The target is the tRNA modification GTPase MnmE from Bacteroidota.

Target sequence: MNQDTICAMATAQGGAIGLIRISGSNAIGIADNLFAPAGNDKNFKSQKPYTLTFGRIFSGEEMIDEVLVSLFRSPHSYTGEDSVEITCHGSPYIMQQIMQLLIVNGCRVARPGEYTQRAFLNGKMDLSQAEAVADLIASSSASMHRLAMRSCMICCMM

Starting binder sequence: QQDDDDDERDIRALLKLIRLVLRELADVLDEDDKEELQNAIQAFAEDNSDERYDELARVYLRFRYRYFPPPGYYDDFTFEFDFDAAQ

The predicted pose of the binder on its target:
């Protein structure tokens, strides 16, 4: 599917670790604009799917954080699209800076449930699974998200 | 050497991040998965070879794929973005 590239925080700000997911046709290219792999000769864009790379996120010449970047290629991702996950330190400043950089570089902030909607449209889950995720998301403010998210992840990944 | 010192620093920073991820995921990982990740972390920490790194990466990515949370579950997108500050 040719859909715009979306990003969102997948974890709350303020924990030890922040997780930001990017999904869409330009996910890898946008991440490559921000991310410099550490050490030797790794070229992020040419890496095979299921790679994990340590390196640094830059805004111009300013280093924002040292991060782990996980690369997934269509169709082997949650959404079925090319996808990049950035695992960073969870400070609100760092997570907000990375989100702003992604948006400036062409990402749109995902709408609630949009990753699951894309997963459904791309055949990664059936309607029953998608409805289960939507129900859990709708109830998470009342019942608290930790339990709902755990069940949803296991169901969708299996 | 300067390149060797940079590599050692990067390896330490990488391991610190992965250990933080394990700690944040501790209550969602089953015991077998937790042990597998811990063993891969320890093996790479003891021997920083490409083979040990590749195994660590494979284990880590399998967990992220298996335990990948739907994006936005913490979010209601309540944190404000300042597009002007990004200029």
């Amino acid at each position: 599917m040719n859909q715009d590239t979306i990003c969102a925080m997948a974890t709350a700000q303020g924990g030890a670790i922040g997780l930001i997911r990017i999904s869409g046709s330009n996910a890898i290219g946008i991440a490559d604009n921000l991310f410099a792999p550490a050490g030797n000769d790794k070229n992020f864009k040419s890496q095979k799917p299921y790679t994990l790379t340590f390196g640094r996120i830059f805004s111009g010449e300013e280093m924002i954080d040292e991060v782990l970047v996980s690369l997934f290629r269509s169709p082997h991702s949650y959404t079925g699209e090319d996808s990049v996950e950035i695992t960073c330190h969870g400070s609100p400043y760092i997570m907000q800076q990375i989100m702003q950089l992604l948006i400036v570089n062409g990402c749109r902030v995902a709408r609630p449930g949009e990753y699951t909607q894309r997963a459904f449209l791309n055949g990664k889950m059936d309607l029953s699974q998608a409805e289960a995720v939507a129900d859990l998301i709708a109830s998470s403010s009342a019942s608290m998200h930790r339990l709902a998210m755990r069940s949803c992840m296991i169901c969708c990944m299996m | 050497q300067q390149d060797d010192d940079d590599d050692e620093r990067d390896i330490r920073a990488l391991l610190k991040l992965i250990r933080l991820v394990l700690r944040e995921l501790a209550d969602v990982l089953d015991e077998d998965d937790k042990e597998e990740l811990q063993n891969a972390i320890q093996a790479f920490a003891e021997d920083n070879s490409d083979e040990r790194y590749d195994e660590l990466a494979r284990v880590y990515l399998r967990f992220r794929y298996r335990y990948f949370p739907p994006p936005g579950y913490y979010d209601d997108f309540t944190f404000e973005f300042d597009f002007d500050a990004a200029q």

All structures and outcomes described here are computed predictions, and none has been checked by experiment.

## Mutant 1: positions 70 and 86

With p.Pro70Leu + p.Ala86Met, predicted binding is about the same as for the starting design. Binder Pro70 lies in a loop against target Met149, whereas Leu70 only grazes target Arg21, and the binder shifts. Position 86 makes no lasting contact as either residue. Neither change is kept.

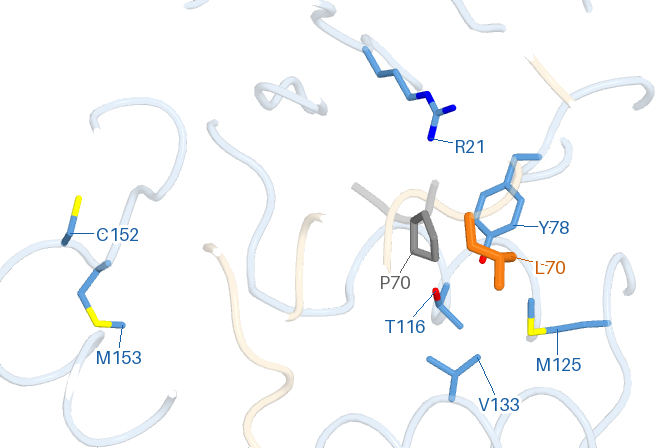
The p.Pro70Leu change, with the old side chain in gray, the new one in orange, and target residues including Arg21 and Tyr78 in blue. In every panel, a dashed line is a polar contact in that particular model; only those that persist from model to model count as bonds in the text.

## Mutant 2: positions 66 and 68

The mutant p.Arg66Lys + p.Phe68Tyr ranks about level with the starting design and is set aside. Both original residues are marginal to the interface. The binder repositions, with Lys66 still brushing target Met157 and Tyr68 finding no stable partner, so these conservative changes appear to lose little and add little.

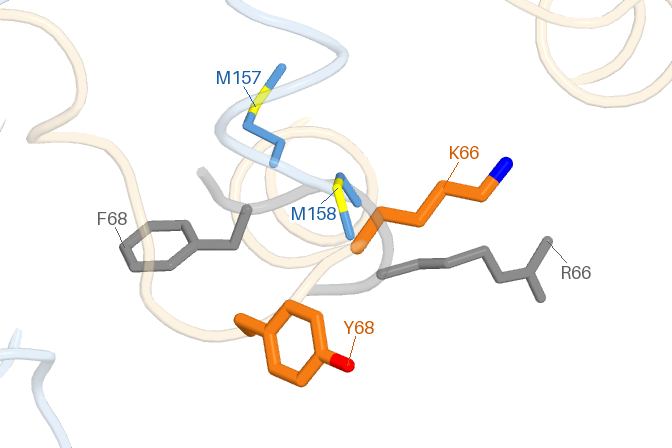
The p.Arg66Lys + p.Phe68Tyr changes with target Met157 and Met158, the old binder overlaid on the new pose.

## Mutant 3: positions 74 and 80

Combining p.Tyr74Leu + p.Glu80Met leaves expected affinity essentially unchanged. Leu74 gives up the tyrosine's contacts with target Ala10, Thr11 and Ala12, position 80 remains unengaged, and the binder moves. The contacts do not explain why the loss is tolerated. The starting design stays.

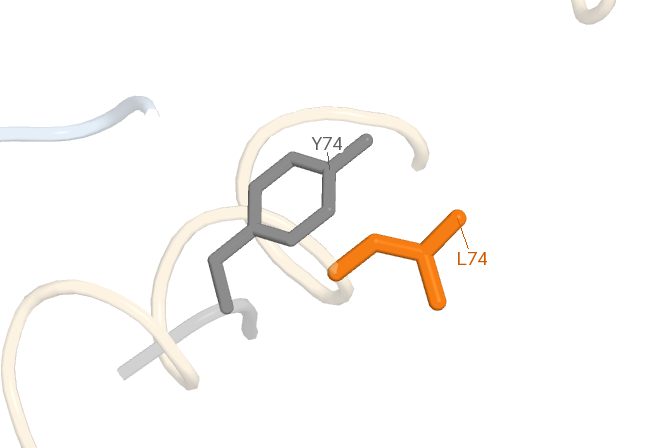
The p.Tyr74Leu change, with the old binder overlaid on the new pose and no target residue near enough to draw.

## Mutant 4: position 7

The single change p.Asp7Phe makes no appreciable difference to predicted binding and is dropped. Neither side chain at this site in binder helix 1 settles against the target. A large hydrophobic group generally helps only where it has a surface to cover.

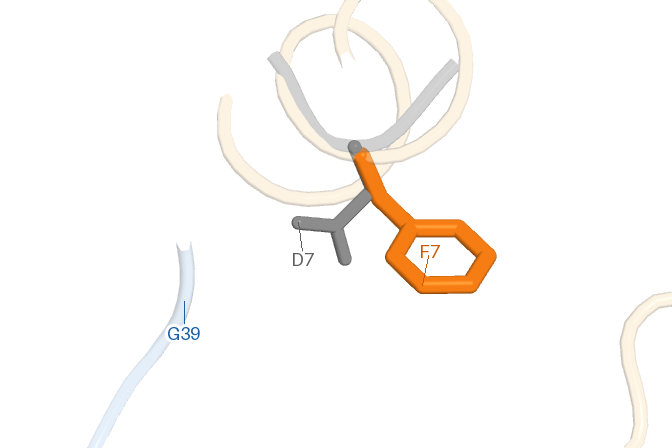
The p.Asp7Phe change near target Gly39.

## Mutant 5: positions 14 and 71

The pair p.Leu14Ala + p.Pro71Asp is predicted to strengthen binding and gives the best design so far. Ala14 retains the leucine's contact with target Phe54. In the binder loop, Pro71 rests against target Arg21, Tyr78 and Tyr115. Asp71 instead lies against target Gly113, Tyr115 and Ile137, and hydrogen-bonds to the backbone of Tyr115 and Thr116 and to the Thr116 side chain. Its own backbone bonds to target Arg21.

The binder also shifts, and its Tyr73 gains a backbone-to-backbone hydrogen bond with target Met9. A carboxylate can accept hydrogen bonds that a proline ring cannot, making this network a plausible source of the gain, although the two changes are not tested separately. Both are carried forward.

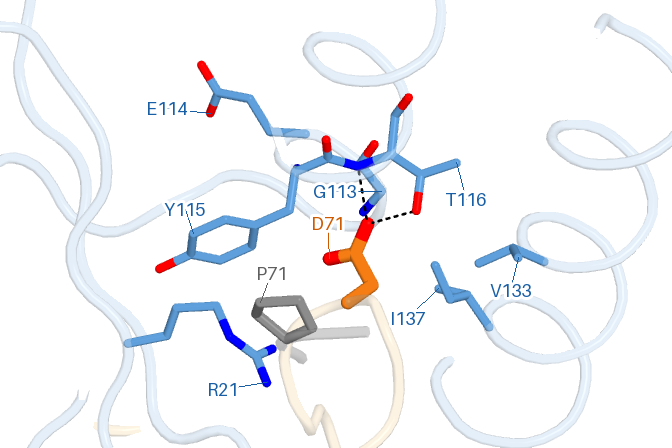
The p.Pro71Asp change among target Arg21, Gly113, Tyr115, Thr116 and Ile137.

## Mutant 6: position 60

After p.Tyr60Phe, the design ranks about equal to the best design so far. Removing the hydroxyl from this helix 3 residue removes a hydrogen bond to target Thr87, while the ring still meets target Leu52. That bond therefore seems to contribute little. Tyr60 is retained.

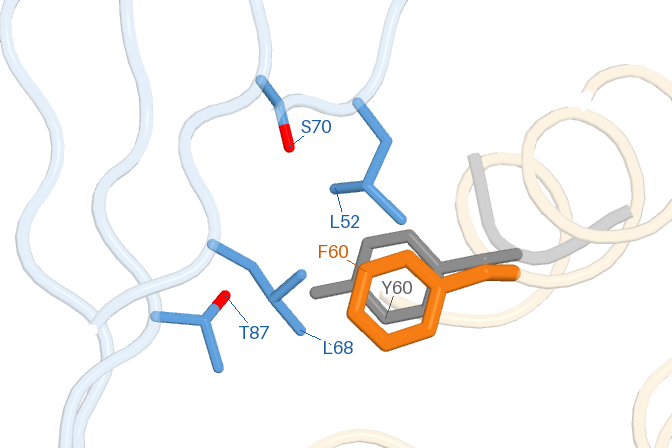
The p.Tyr60Phe change beside target Leu52 and Thr87.

## Mutant 7: positions 17 and 81

Predicted binding holds steady with p.Leu17Ile + p.Phe81Leu, and neither change is adopted. In helix 1, Ile17 keeps the contacts with target Val67, Leu68 and His89 and adds Phe54, suggesting that either aliphatic shape fits. In the loop, Leu81 trades the phenylalanine's contact with target Ile103 for glancing ones with Pro112 and Ile137.

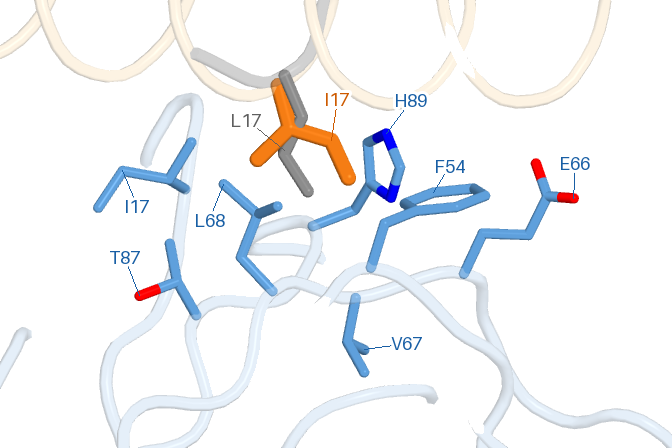
The p.Leu17Ile change with target Phe54, Val67, Leu68 and His89.

## Mutant 8: positions 18 and 70

The mutant p.Ile18Glu + p.Pro70Lys ranks far lower and is discarded. Beforehand, binder Ile18 lightly touches target Leu68, and binder Pro70 sits against target Tyr78. The mutant cannot be placed reliably on the target, so its contacts are unknown. A carboxylate near a leucine may be costly, as may a lysine near target Arg21, but neither can be singled out.

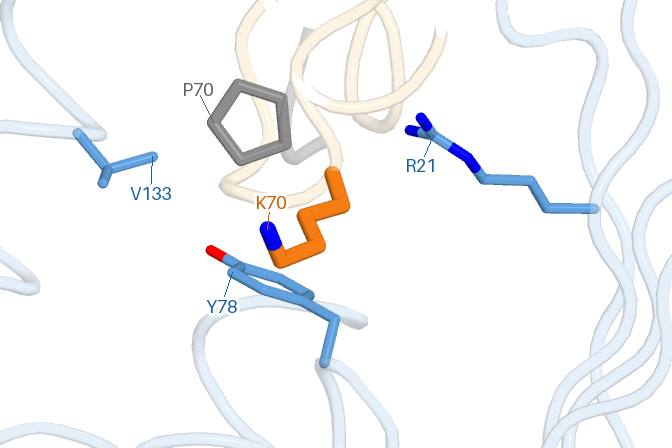
The p.Pro70Lys change with target Arg21, Tyr78 and Val133.

## Mutant 9: position 10

The change p.Asp10Asn is expected to leave affinity much as it is. Both helix 1 residues touch target Ala38 and Phe54. The neutral amide replaces a salt bridge to target Arg56 with a hydrogen bond, but it also removes a negative charge near target Glu66. These effects may cancel. Asp10 stays.

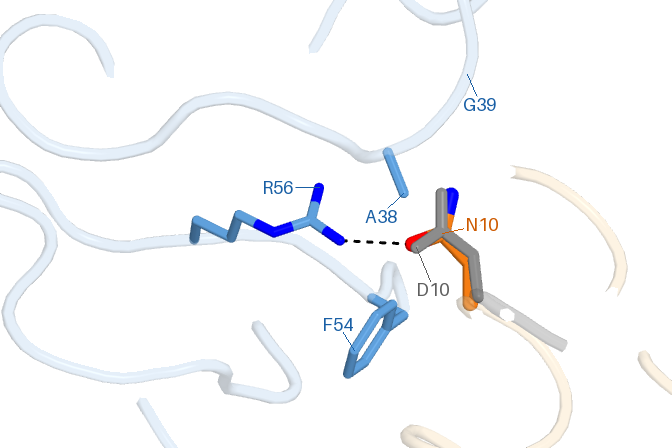
The p.Asp10Asn change next to target Ala38, Phe54 and Arg56.

## Mutant 10: positions 60 and 67

With p.Tyr60Asp + p.Tyr67Leu, predicted binding is much weaker, and both helix 3 tyrosines are retained. Asp60 still touches target Leu52 but lacks the bond to Thr87, while Leu67 loses the tyrosine's contacts with target Thr11 and Ile17. The binder moves, and its Tyr73 no longer bonds to target Met9.

Because Phe60 lacks the Thr87 bond without penalty, that loss is an unlikely explanation. More probable causes are a charge placed against Leu52, the missing ring at position 67, or both.

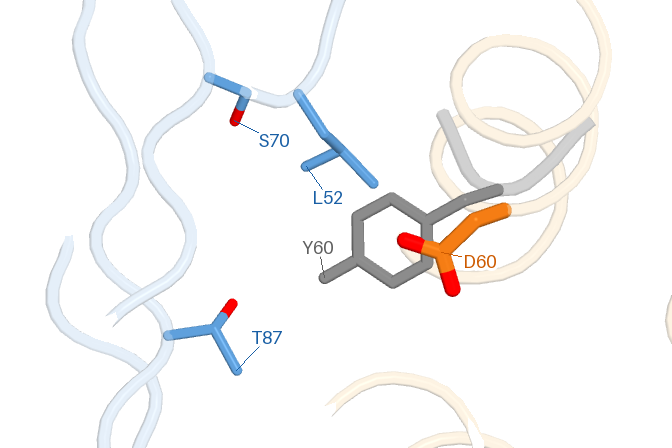
The p.Tyr60Asp change with target Leu52, Ser70 and Thr87.

## Mutant 11: positions 14 and 85

The combination p.Ala14Ser + p.Ala85Gln ranks alongside the best design so far and does not replace it. Serine, nearly as small as alanine, maintains the contact with target Phe54. Binder position 85 has no persistent partner before or after.

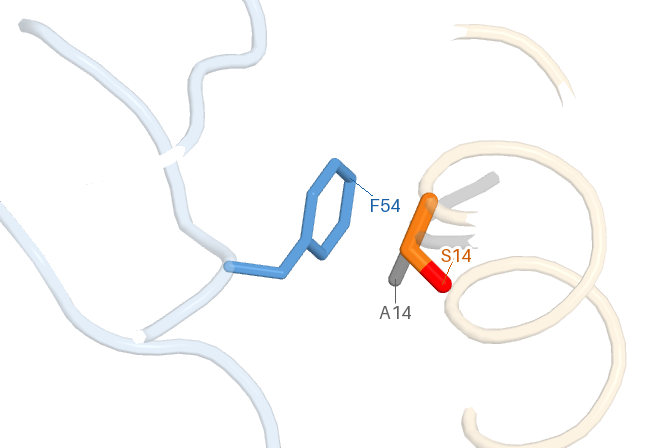
The p.Ala14Ser change beside target Phe54.

## Mutant 12: positions 14 and 61

Together, p.Ala14Leu + p.Leu61Lys are expected to reduce affinity, so neither is kept. The restored Leu14 touches target Phe54, as alanine and serine do. In helix 3, Leu61 meets target Tyr50, Thr51 and Phe72, but Lys61 reaches only Tyr50. A charged side chain probably suits this largely aromatic patch poorly, though the extra bulk at position 14 may also matter.

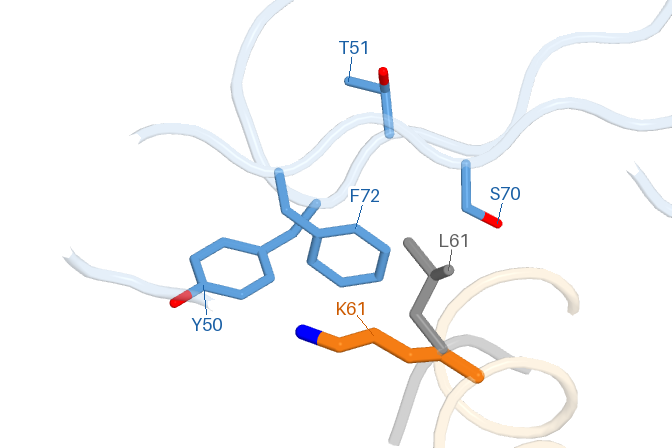
The p.Leu61Lys change with target Tyr50, Thr51 and Phe72.

## Mutant 13: positions 24 and 53

The mutant p.Glu24Asp + p.Tyr53Trp is predicted to bind better and becomes the best design so far. In helix 1, Glu24 hydrogen-bonds to the backbone of target Ala16. The shorter Asp24 bonds to the backbone of both Ala16 and Ile17 and also touches Gly15 in the same target loop.

In helix 3, Trp53 preserves the tyrosine's packing and hydrogen bond with target Leu52, and its larger ring extends to target Leu68. A better placed carboxylate, broader hydrophobic coverage or both could account for the gain.

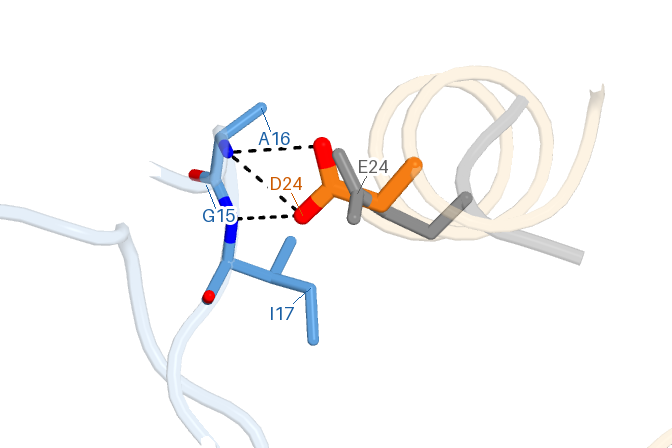
The p.Glu24Asp change at target Gly15, Ala16 and Ile17.

## Mutant 14: position 18

On its own, p.Ile18Phe is expected to enhance affinity, and it is carried forward. Ile18 in helix 1 contacts only target Leu68, whereas Phe18 spans Leu52 and Leu68. Binder Trp53 also gains a contact with target Phe54. Here the benefit belongs to one change, most likely because the larger ring fills out the hydrophobic cluster between binder and target.

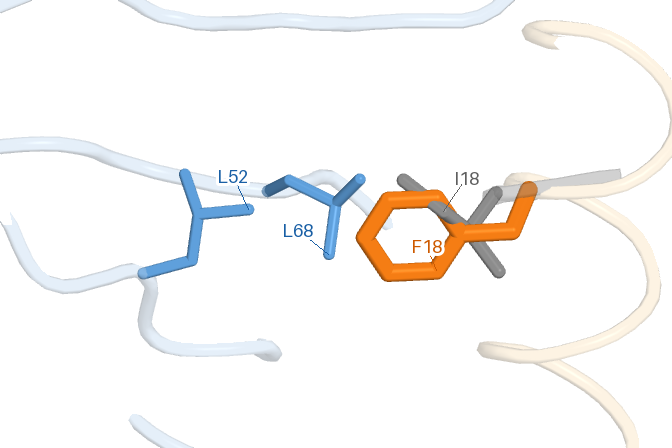
The p.Ile18Phe change beside target Leu52 and Leu68.

## Mutant 15: positions 24 and 79

The pair p.Asp24Lys + p.Phe79Tyr is predicted to weaken binding greatly and is rejected. Lys24 still touches target Ile17, but the other contacts and the hydrogen bonds to that target loop disappear, and the binder shifts. Position 79 is unengaged as either residue. This points to position 24 without proving it, since a lysine side chain cannot accept hydrogen bonds from backbone NH groups.

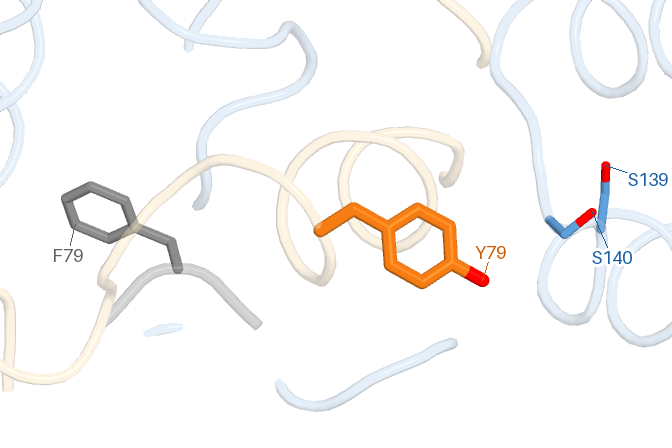
The p.Phe79Tyr change with target Ser139 and Ser140, the old binder overlaid on the new pose.

## What the predictions favor

The best design overall carries p.Leu14Ala + p.Ile18Phe + p.Glu24Asp + p.Tyr53Trp + p.Pro71Asp. It ranks far higher than the starting design, and its interface is predicted with confidence.

Final binder sequence: QQDDDDDERDIRAALKLFRLVLRDLADVLDEDDKEELQNAIQAFAEDNSDERWDELARVYLRFRYRYFPPDGYYDDFTFEFDFDAAQ

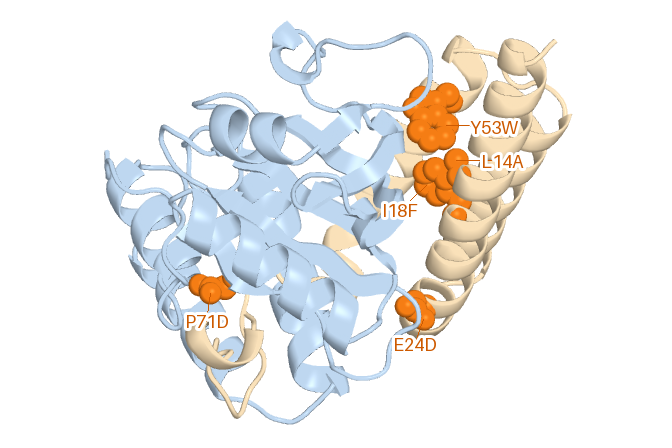
The whole final complex, with the target in pale blue, the binder in pale orange, and side chains that differ from the start as orange spheres.

The predictions favor a hydrophobic binder face over target Leu52, Phe54 and Leu68. It uses leucine or isoleucine at binder position 17 and aromatic rings at 18, 53 and 60, where the Tyr60 hydroxyl appears dispensable. A small residue suffices at 14, and leucine at 61 extends the face to target Tyr50 and Thr51.

Around this face, the favored designs place short hydrogen-bond acceptors against the target backbone: binder Asp24 at target Ala16 and Ile17, and binder Asp71 at target Gly113 and Thr116. Binder position 10 accepts aspartate or asparagine opposite target Arg56.

The predictions argue against charged residues on the hydrophobic face (Glu18, Asp60 or Lys61), lysine at 24 or 70, and leucine in place of Tyr67, although each warning comes from a paired change. Changes at binder positions without a lasting target contact, such as 7, 80, 85 and 86, bring no predicted benefit.